# Mutating a nanobody against a cyanobacterial nucleotidyltransferase

The target is a nucleotidyltransferase from Cyanobacteriota: MKLKDELQQRRDEILAVAQQHGAFNVRIFGSVARGEEREDSDIDFLIDYDLAKISSWFPVGLIQDLEQLLNRKVDVVTTKSLHYFIRDKVIAEAIEL

The starting nanobody, numbered sequentially along its chain, is: QWQLVESGGGLVQAGGSLRLSCTASGFTVSSNDMAWYRQTAGNEREWVAFILSNGRIYYAKSVKGRFTISRDNAKNTVYLQMNSLKPEDTAVYYCATLSEEPGEPPIIHWGQGTPVTVSS

In silico complex, binder last:
């Protein structure tokens, strides 16, 4: 089973953690979204957030909680932080959870 | 009382390196979470790197592998070593820490910022 399919099976847990930190529109991108992950690949999450609801050290708290949930290294990128050069490619490959 | 002073910014060509410093007073860097943020004109400050009081380190994906955060407890200073710089790294870089008091909202303390310009 590819990691992207495992993440879809756990979507409710992942979305609940994201909501606790003010994040929404949770997607995956990168090697996991393409089905090209290695055993040591990070899971790349693309998210949006509600500035009124985020925690003090956002997104580090979200990263910590997702790593604990999934027992794997996690990166979190916000849509606003995507550099324009890669933005269209990242959004096009992103898989909604 | 808590103060953070950044230094080390400047103009550098793409592919170059800079080392930023953040010297703290009024508290110790070893006992507090420390962070680097950056801000481009017209945008919100974005997270770059964290070093937690327990030594855990986190980087934004856009800088992972290129930037290194570290601290020197004897000098009460946090560093950001920036390698392989790109024009998109152009920003004002801010050092930050968080203070929390019981019964009060947490407060983020910011330095004045140090500008970094990366030319192509």
């Amino acid at each position: 089973m590819k990691l992207k399919d495992e993440l879809q099976q756990r979507r409710d847990e992942i979305l609940a953690v994201a909501q606790q930190h003010g994040a929404f529109n949770v997607r995956i991108f990168g090697s996991v979204a393409r089905g090209e992950e290695r055993e040591d690949s990070d899971i790349d999450f693309l998210i949006d957030y509600d500035l009124a609801k985020i925690s003090s050290w956002f997104p580090v708290g979200l990263i910590q909680d997702l790593e604990q949930l999934l027992n794997r290294k996690v990166d979190v990128v916000t849509t606003k932080s995507l550099h324009y050069f890669i933005r269209d490619k990242v959004i096009a490959e992103a898989i909604e959870l | 009382q808590w103060q953070l002073v950044e230094s080390g910014g400047g103009l550098v060509q793409a592919g170059g390196s800079l080392r930023l410093s953040c010297t703290a007073s009024g508290f110790t860097v070893s006992s507090n979470d420390m962070a680097w943020y950056r801000q481009t004109a017209g945008n919100e400050r974005e997270w770059v790197a964290f070093i937690l009081s327990n030594g855990r380190i986190y980087y934004a994906k856009s800088v992972k592998g290129r930037f290194t955060i570290s601290r020197d407890n004897a000098k009460n200073t946090v560093y950001l070593q920036m390698n392989s710089l790109k024009p998109e790294d152009t920003a004002v870089y801010y050092c930050a820490t968080l203070s929390e008091e019981p019964g009060e909202p947490p407060i983020i303390h910011w330095g004045q910022g140090t500008p970094v310009t990366v030319s192509s």

All structures here, and all judgments that binding rises, falls or holds, come from computation rather than measurement.

Design 1. The likely effect of tyrosine in place of the binder's Arg56, serine in place of Leu98 and alanine in place of Ile108 is weaker predicted binding. In CDR3, Leu98 rests against target Ser56 and Trp57, and Ile108 grazes both; in CDR2, Arg56 just reaches target Glu67. The variant cannot be placed reliably, so lost hydrophobic cover for Trp57 is only a plausible cause. The starting nanobody remains the incumbent, our best design so far.

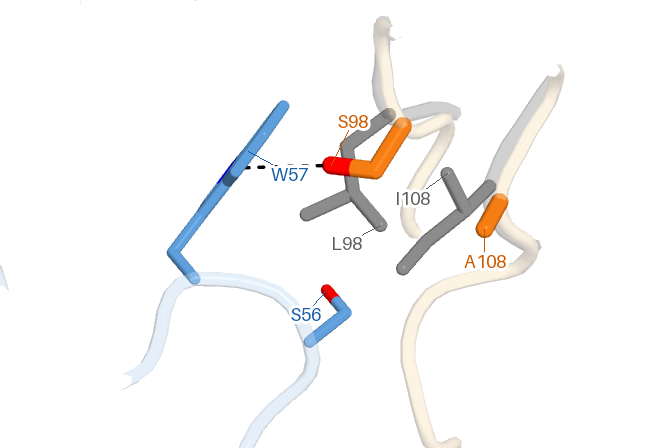
Serine in place of Leu98 and alanine in place of Ile108, with old side chains gray, new ones orange, and target Ser56 and Trp57 blue. Each close-up shows one of several predicted models, with close polar atoms joined by dashes; the text goes by what most predictions agree on, which may be fewer bonds.

Design 2. Threonine in place of Leu98, arginine in place of Pro102 and methionine in place of Pro105, put into the incumbent, shift predicted binding very unfavorably. Neither proline has a lasting target contact, and no dependable complex emerges. Shortening residue 98 may uncover target Trp57, while losing two prolines may loosen CDR3.

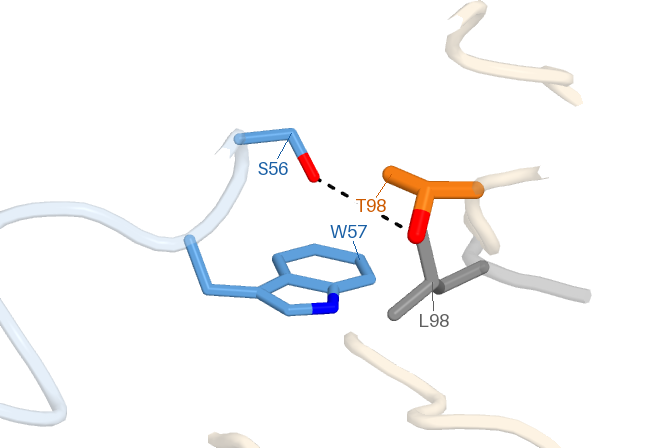
Threonine in place of Leu98, beside target Ser56 and Trp57.

Design 3. For valine in place of Ala35, the predicted direction of binding is steeply downward. This CDR1 alanine sets its lone methyl group against target Trp57. The variant has no trustworthy placement, which suggests too little room for a branched side chain.

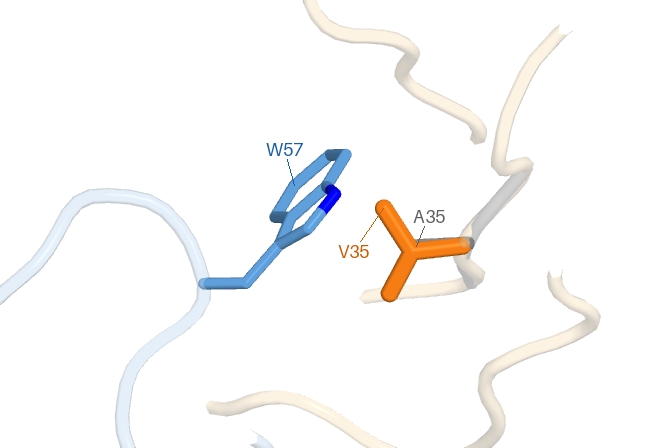
Valine in place of Ala35, overlaid on the earlier pose beside target Trp57.

Design 4. With phenylalanine in place of Leu52, the modelled interaction is essentially undisturbed. The CDR2 leucine only brushes target Gln64, whereas the ring lies against both Val60 and Gln64. Extra contact does not always pay, and the incumbent keeps its leucine.

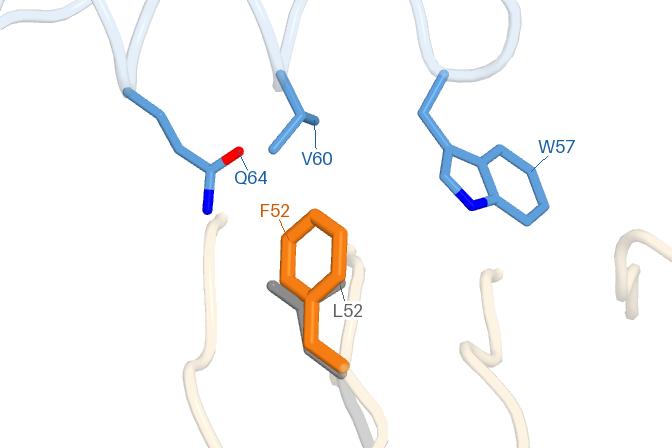
Phenylalanine in place of Leu52, with target Trp57, Val60 and Gln64.

Design 5. The likely effect of glutamate in place of Pro106 is that predicted binding gets stronger. Proline, whose side chain cannot hydrogen-bond, scarcely meets target Ser56; glutamate forms a hydrogen bond to it, plausibly anchoring CDR3. Binder Ile108 also settles against that serine, while framework Trp47 loses its packing with target Val60. This design becomes the incumbent.

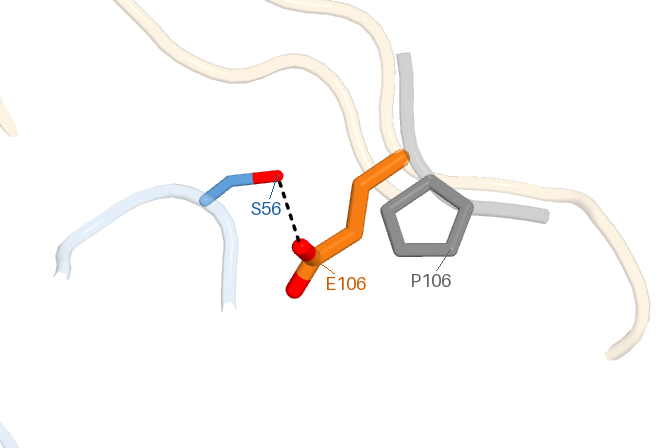
Glutamate in place of Pro106, beside target Ser56.

Design 6. Arginine in place of Leu98, introduced into the incumbent, leaves predicted binding about where it was. Leucine contacts target Ser56 and Trp57, and arginine keeps only Trp57. Its long stem and flat, positive tip both suit an aromatic ring, which may explain the even trade. The mutation is not adopted here.

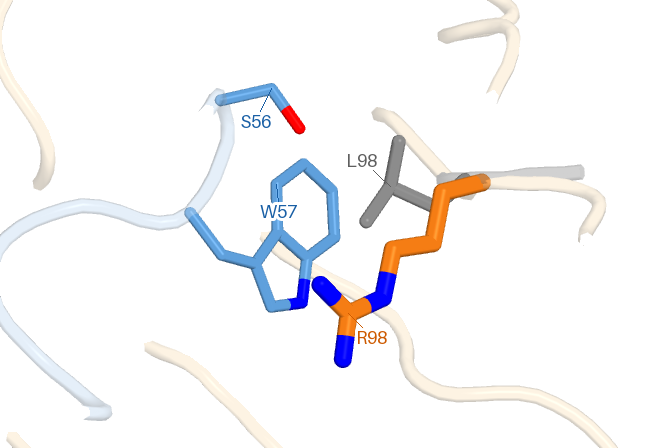
Arginine in place of Leu98, with target Ser56 and Trp57.

Design 7. Take leucine in place of Asp33, tryptophan in place of Ala35 and histidine in place of Glu106: expected binding heads sharply downward. In the incumbent, Asp33 and Ala35 lie against target Trp57, Asp33 hydrogen-bonds to it, and Glu106 bonds to target Ser56. The variant's position is uncertain, but crowding at 35 and the loss of either bond could all contribute.

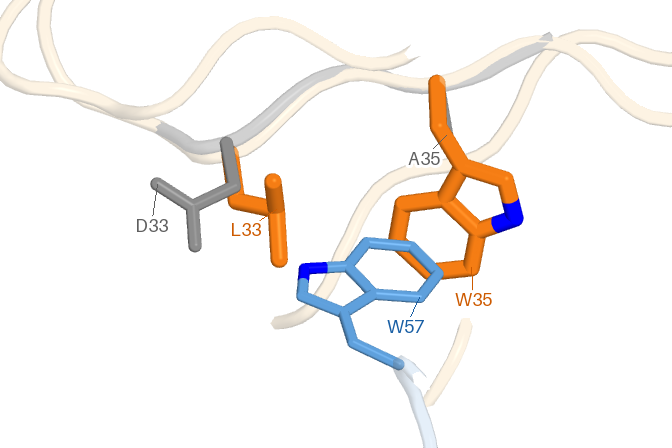
Leucine in place of Asp33 and tryptophan in place of Ala35, overlaid on the earlier pose beside target Trp57.

Design 8. Owing to arginine in place of Glu104, glutamate in place of Pro105 and proline in place of Glu106, the computed interaction is undermined. Positions 104 and 105 make no persistent target contact before or after. Proline touches target Ser56 but gives up the hydrogen bond, and a glutamate one position earlier apparently cannot stand in.

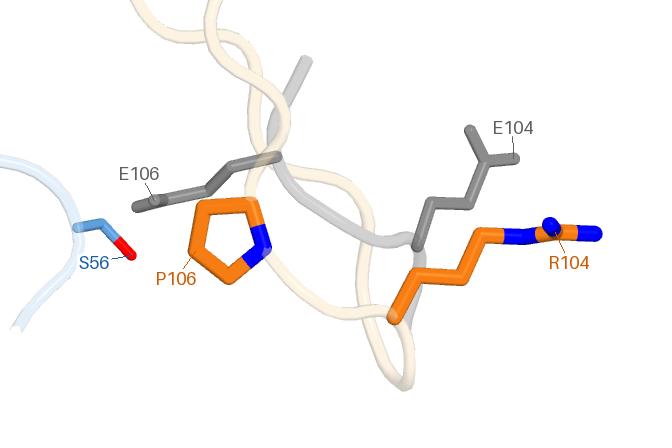
Proline in place of Glu106 and arginine in place of Glu104, with target Ser56.

Design 9. With tyrosine in place of Asn32, phenylalanine in place of Leu52 and proline in place of Glu106, the expected effect is weaker binding. Neither residue at CDR1 position 32 engages the target steadily. Phe52 again meets target Val60 and Gln64, and binder Trp47 regains Val60, but this packing seems not to repay the lost hydrogen bond to target Ser56.

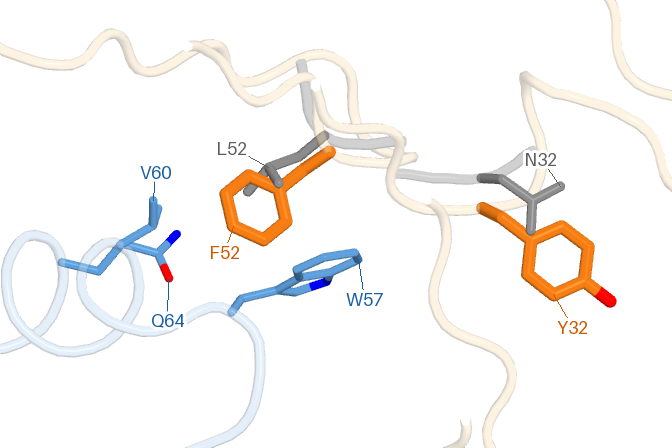
Phenylalanine in place of Leu52 and tyrosine in place of Asn32, with target Trp57, Val60 and Gln64.

Design 10. Lysine in place of Arg56, valine in place of Thr97 and tyrosine in place of Leu98, added to the incumbent, shift predicted binding unfavorably. The incumbent's Arg56 forms a salt bridge with target Glu67, which lysine does not keep. Position 97 loses a faint contact with target Trp57, while Tyr98 covers the same residues as leucine. No single mutation can be blamed.

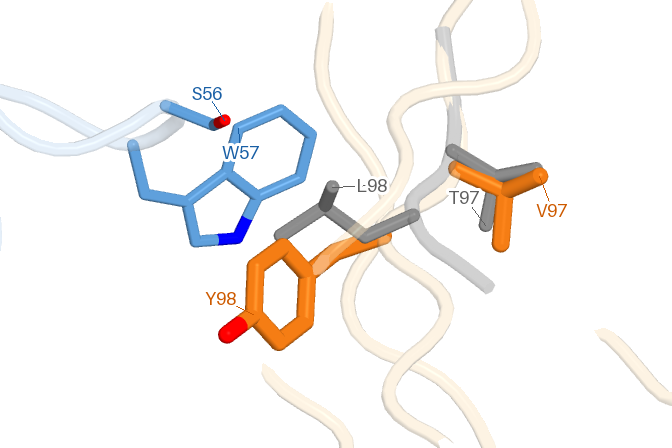
Tyrosine in place of Leu98 and valine in place of Thr97, with target Ser56 and Trp57.

Design 11. For asparagine in place of Arg56, isoleucine in place of Leu98 and proline in place of Glu106, the computed direction of binding is downward. Isoleucine retains leucine's partners, but the salt bridge to target Glu67 and the hydrogen bond to target Ser56 disappear. Packing also lapses between binder Ala96 and target Trp57, and between binder Ile108 and target Ser56. All three designs that restore Pro106 fare worse, though none tests it alone.

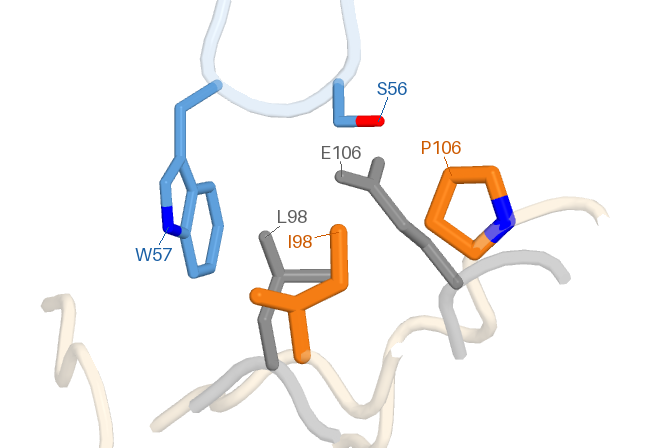
Isoleucine in place of Leu98 and proline in place of Glu106, with target Ser56 and Trp57.

Design 12. Due to asparagine in place of Arg56 alone, the predicted interaction is reinforced. The salt bridge to target Glu67 goes and asparagine finds no steady partner, so the contacts do not explain the gain. It does suggest that design 11 suffers from its other mutations. The new incumbent carries Asn56 and Glu106.

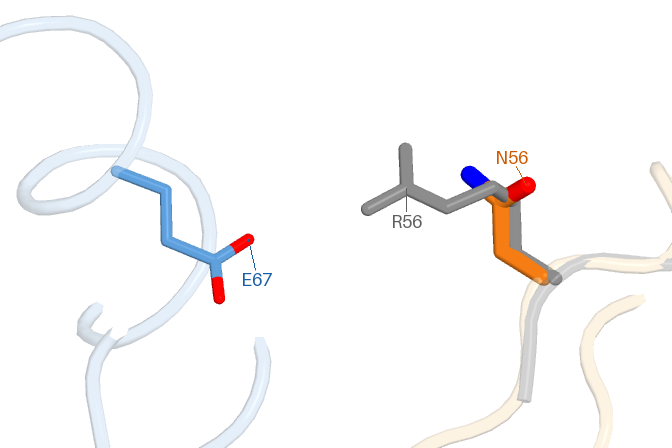
Asparagine in place of binder Arg56, with target Glu67.

Design 13. The predicted effect of leucine in place of Ala35 is much weaker binding. Alanine's contact with target Trp57 again gives way to a complex that cannot be modelled with confidence. Valine and leucine each fare badly alone despite being hydrophobic, which points to size as the problem.

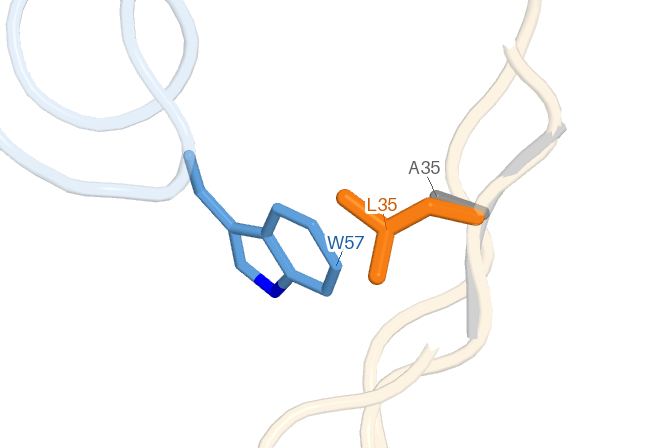
Leucine in place of Ala35, overlaid on the earlier pose beside target Trp57.

Design 14. Threonine in place of Ile108, set into the incumbent, moves modelled binding unfavorably. Isoleucine leans on target Ser56 and Trp57; the smaller, more polar threonine only skims Ser56. Binder Asp33 and Tyr58 lose their hydrogen bonds to target Trp57 and Gln64, respectively, and binder Lys61 loses packing with target Asp75, suggesting a wider loosening.

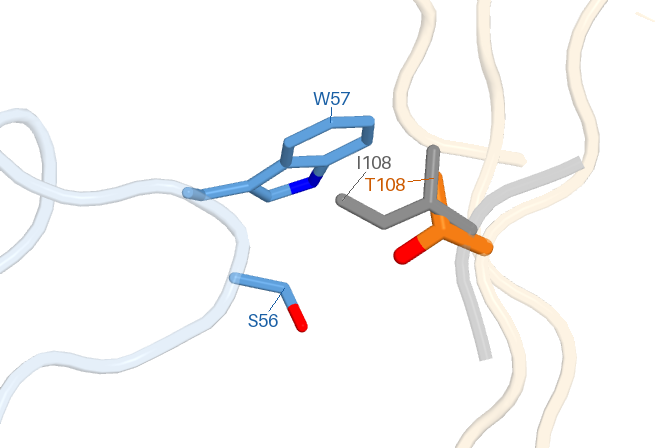
Threonine in place of Ile108, beside target Ser56 and Trp57.

Design 15. Consider asparagine in place of Leu52, phenylalanine in place of Tyr58 and glutamine in place of Tyr59, all in CDR2: predicted binding falls steeply. Without its hydroxyl, residue 58 no longer hydrogen-bonds to target Gln64. Both 52 and 58 leave target Val60, although binder Trp47 regains it. Residue 59 still grazes target Asp75, and binder Asp33 loses its bond to target Trp57. A poorer fit along the target helix bearing Val60 and Gln64 is a reasonable reading.

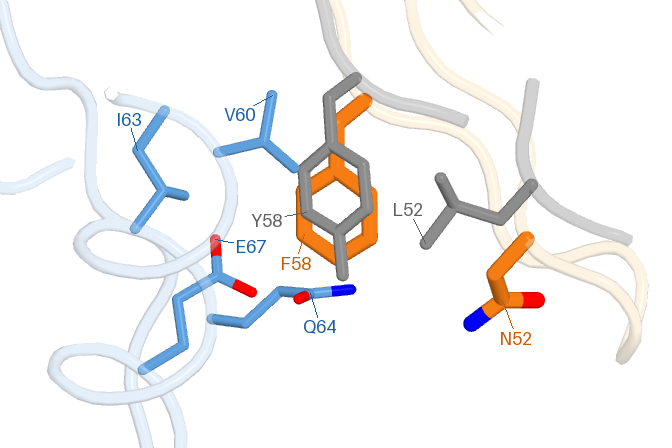
Phenylalanine in place of Tyr58 and asparagine in place of Leu52, with target Val60, Ile63, Gln64 and Glu67.

Design 16. With arginine in place of Phe50, the computed interaction is badly undermined. This CDR2 ring spans target Trp57 and Val60. No reliable arrangement is found for the variant, perhaps because a charge is costly to bury against so hydrophobic a patch.

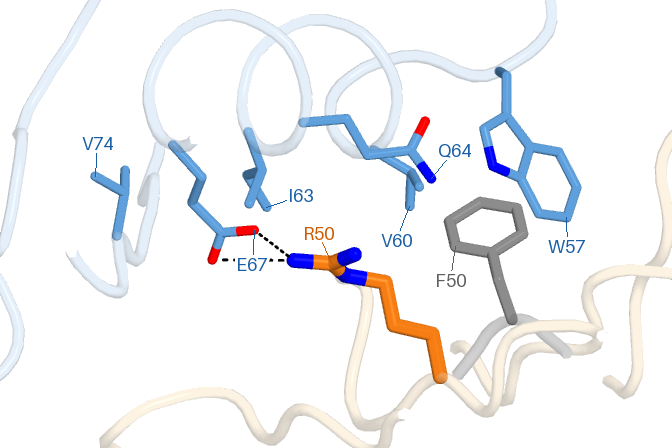
Arginine in place of Phe50, with target Trp57, Val60, Ile63, Gln64, Glu67 and Val74.

Design 17. The likely effect of valine in place of Thr97, arginine in place of Leu98 and threonine in place of Ile108 is that modelled binding gets stronger. Val97 brushes target Trp57, as threonine does. Residues 98 and 108 leave target Ser56 but stay against Trp57, and Thr108 now hydrogen-bonds to it. Binder Asp33 loses its bond to that tryptophan, binder Tyr37 its packing there, and binder Glu44 its bond to target Tyr49. Since Arg98 alone is neutral in an earlier incumbent and Thr108 alone is harmful, the mutations appear to depend on one another. All three enter the incumbent.

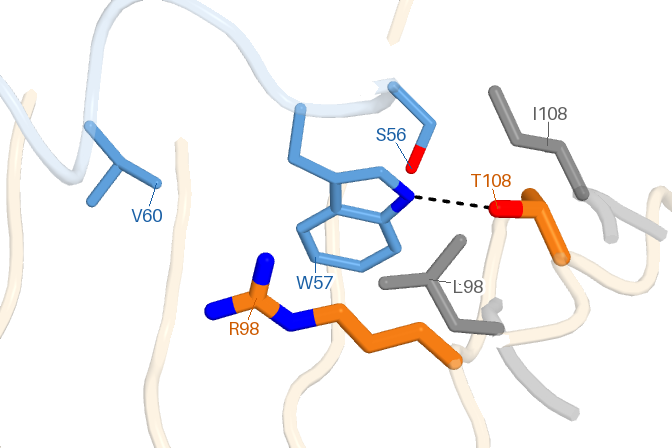
Arginine in place of Leu98 and threonine in place of Ile108, with target Ser56, Trp57 and Val60.

Design 18. Valine in place of Ala96, introduced into the incumbent's CDR3, shifts predicted binding very unfavorably. Alanine just reaches target Trp57, while valine presses against it. Binder Tyr37 also gains packing there and a hydrogen bond to the backbone of target Ser56. Yet Thr108 loses both its bond and its packing with Trp57, so the added bulk may displace a more valuable interaction.

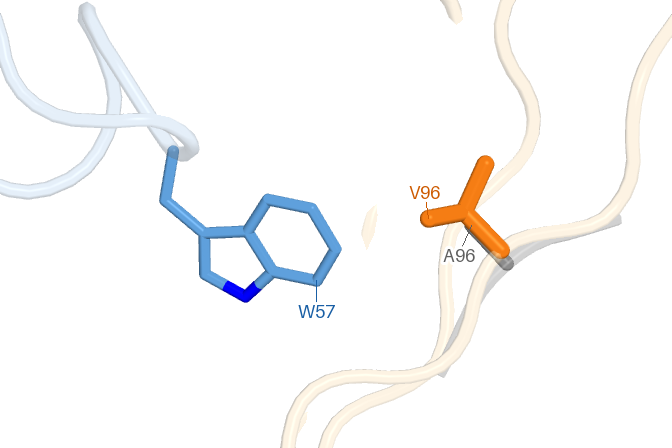
Valine in place of Ala96, beside target Trp57.

The best overall is design 17, carrying Asn56, Val97, Arg98, Glu106 and Thr108. It is predicted to bind far better than the starting nanobody, with moderate confidence in the modelled interface. Its sequence is: QWQLVESGGGLVQAGGSLRLSCTASGFTVSSNDMAWYRQTAGNEREWVAFILSNGNIYYAKSVKGRFTISRDNAKNTVYLQMNSLKPEDTAVYYCAVRSEEPGEPEITHWGQGTPVTVSS

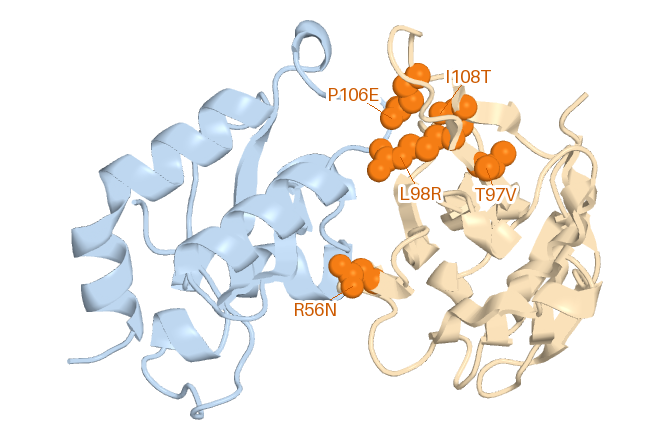
The final complex, with the target pale blue, the binder pale orange and side chains that differ from the start as orange spheres.

The predictions favor a binder that surrounds target Trp57 without crowding it. On the binder, that means small alanines at 35 and 96, an aromatic ring at 50, and Asp33 alongside. Arg98 and the hydrogen-bonding Thr108 complete the enclosure, and are favored as a set with Val97. Glutamate at 106 supplies a hydrogen bond to target Ser56, and asparagine is preferred to arginine at binder position 56.

Along the target helix, binder Trp47, Phe50, Leu52 and Tyr58 provide aromatic or hydrophobic cover for Pro59, Val60, Ile63 and Gln64. Framework Lys61 and Lys64 offer positive charge to target Asp42, Asp44 and Asp75, and framework Glu88 rests on target His83, though no design tests the framework contacts.

The predictions disfavor extra bulk at binder positions 35 and 96, arginine at 50, threonine at 108 on its own, and combinations that restore Pro106 or strip CDR2 of its helix contacts. Around target Trp57, they favor a close fit over simply adding more contact.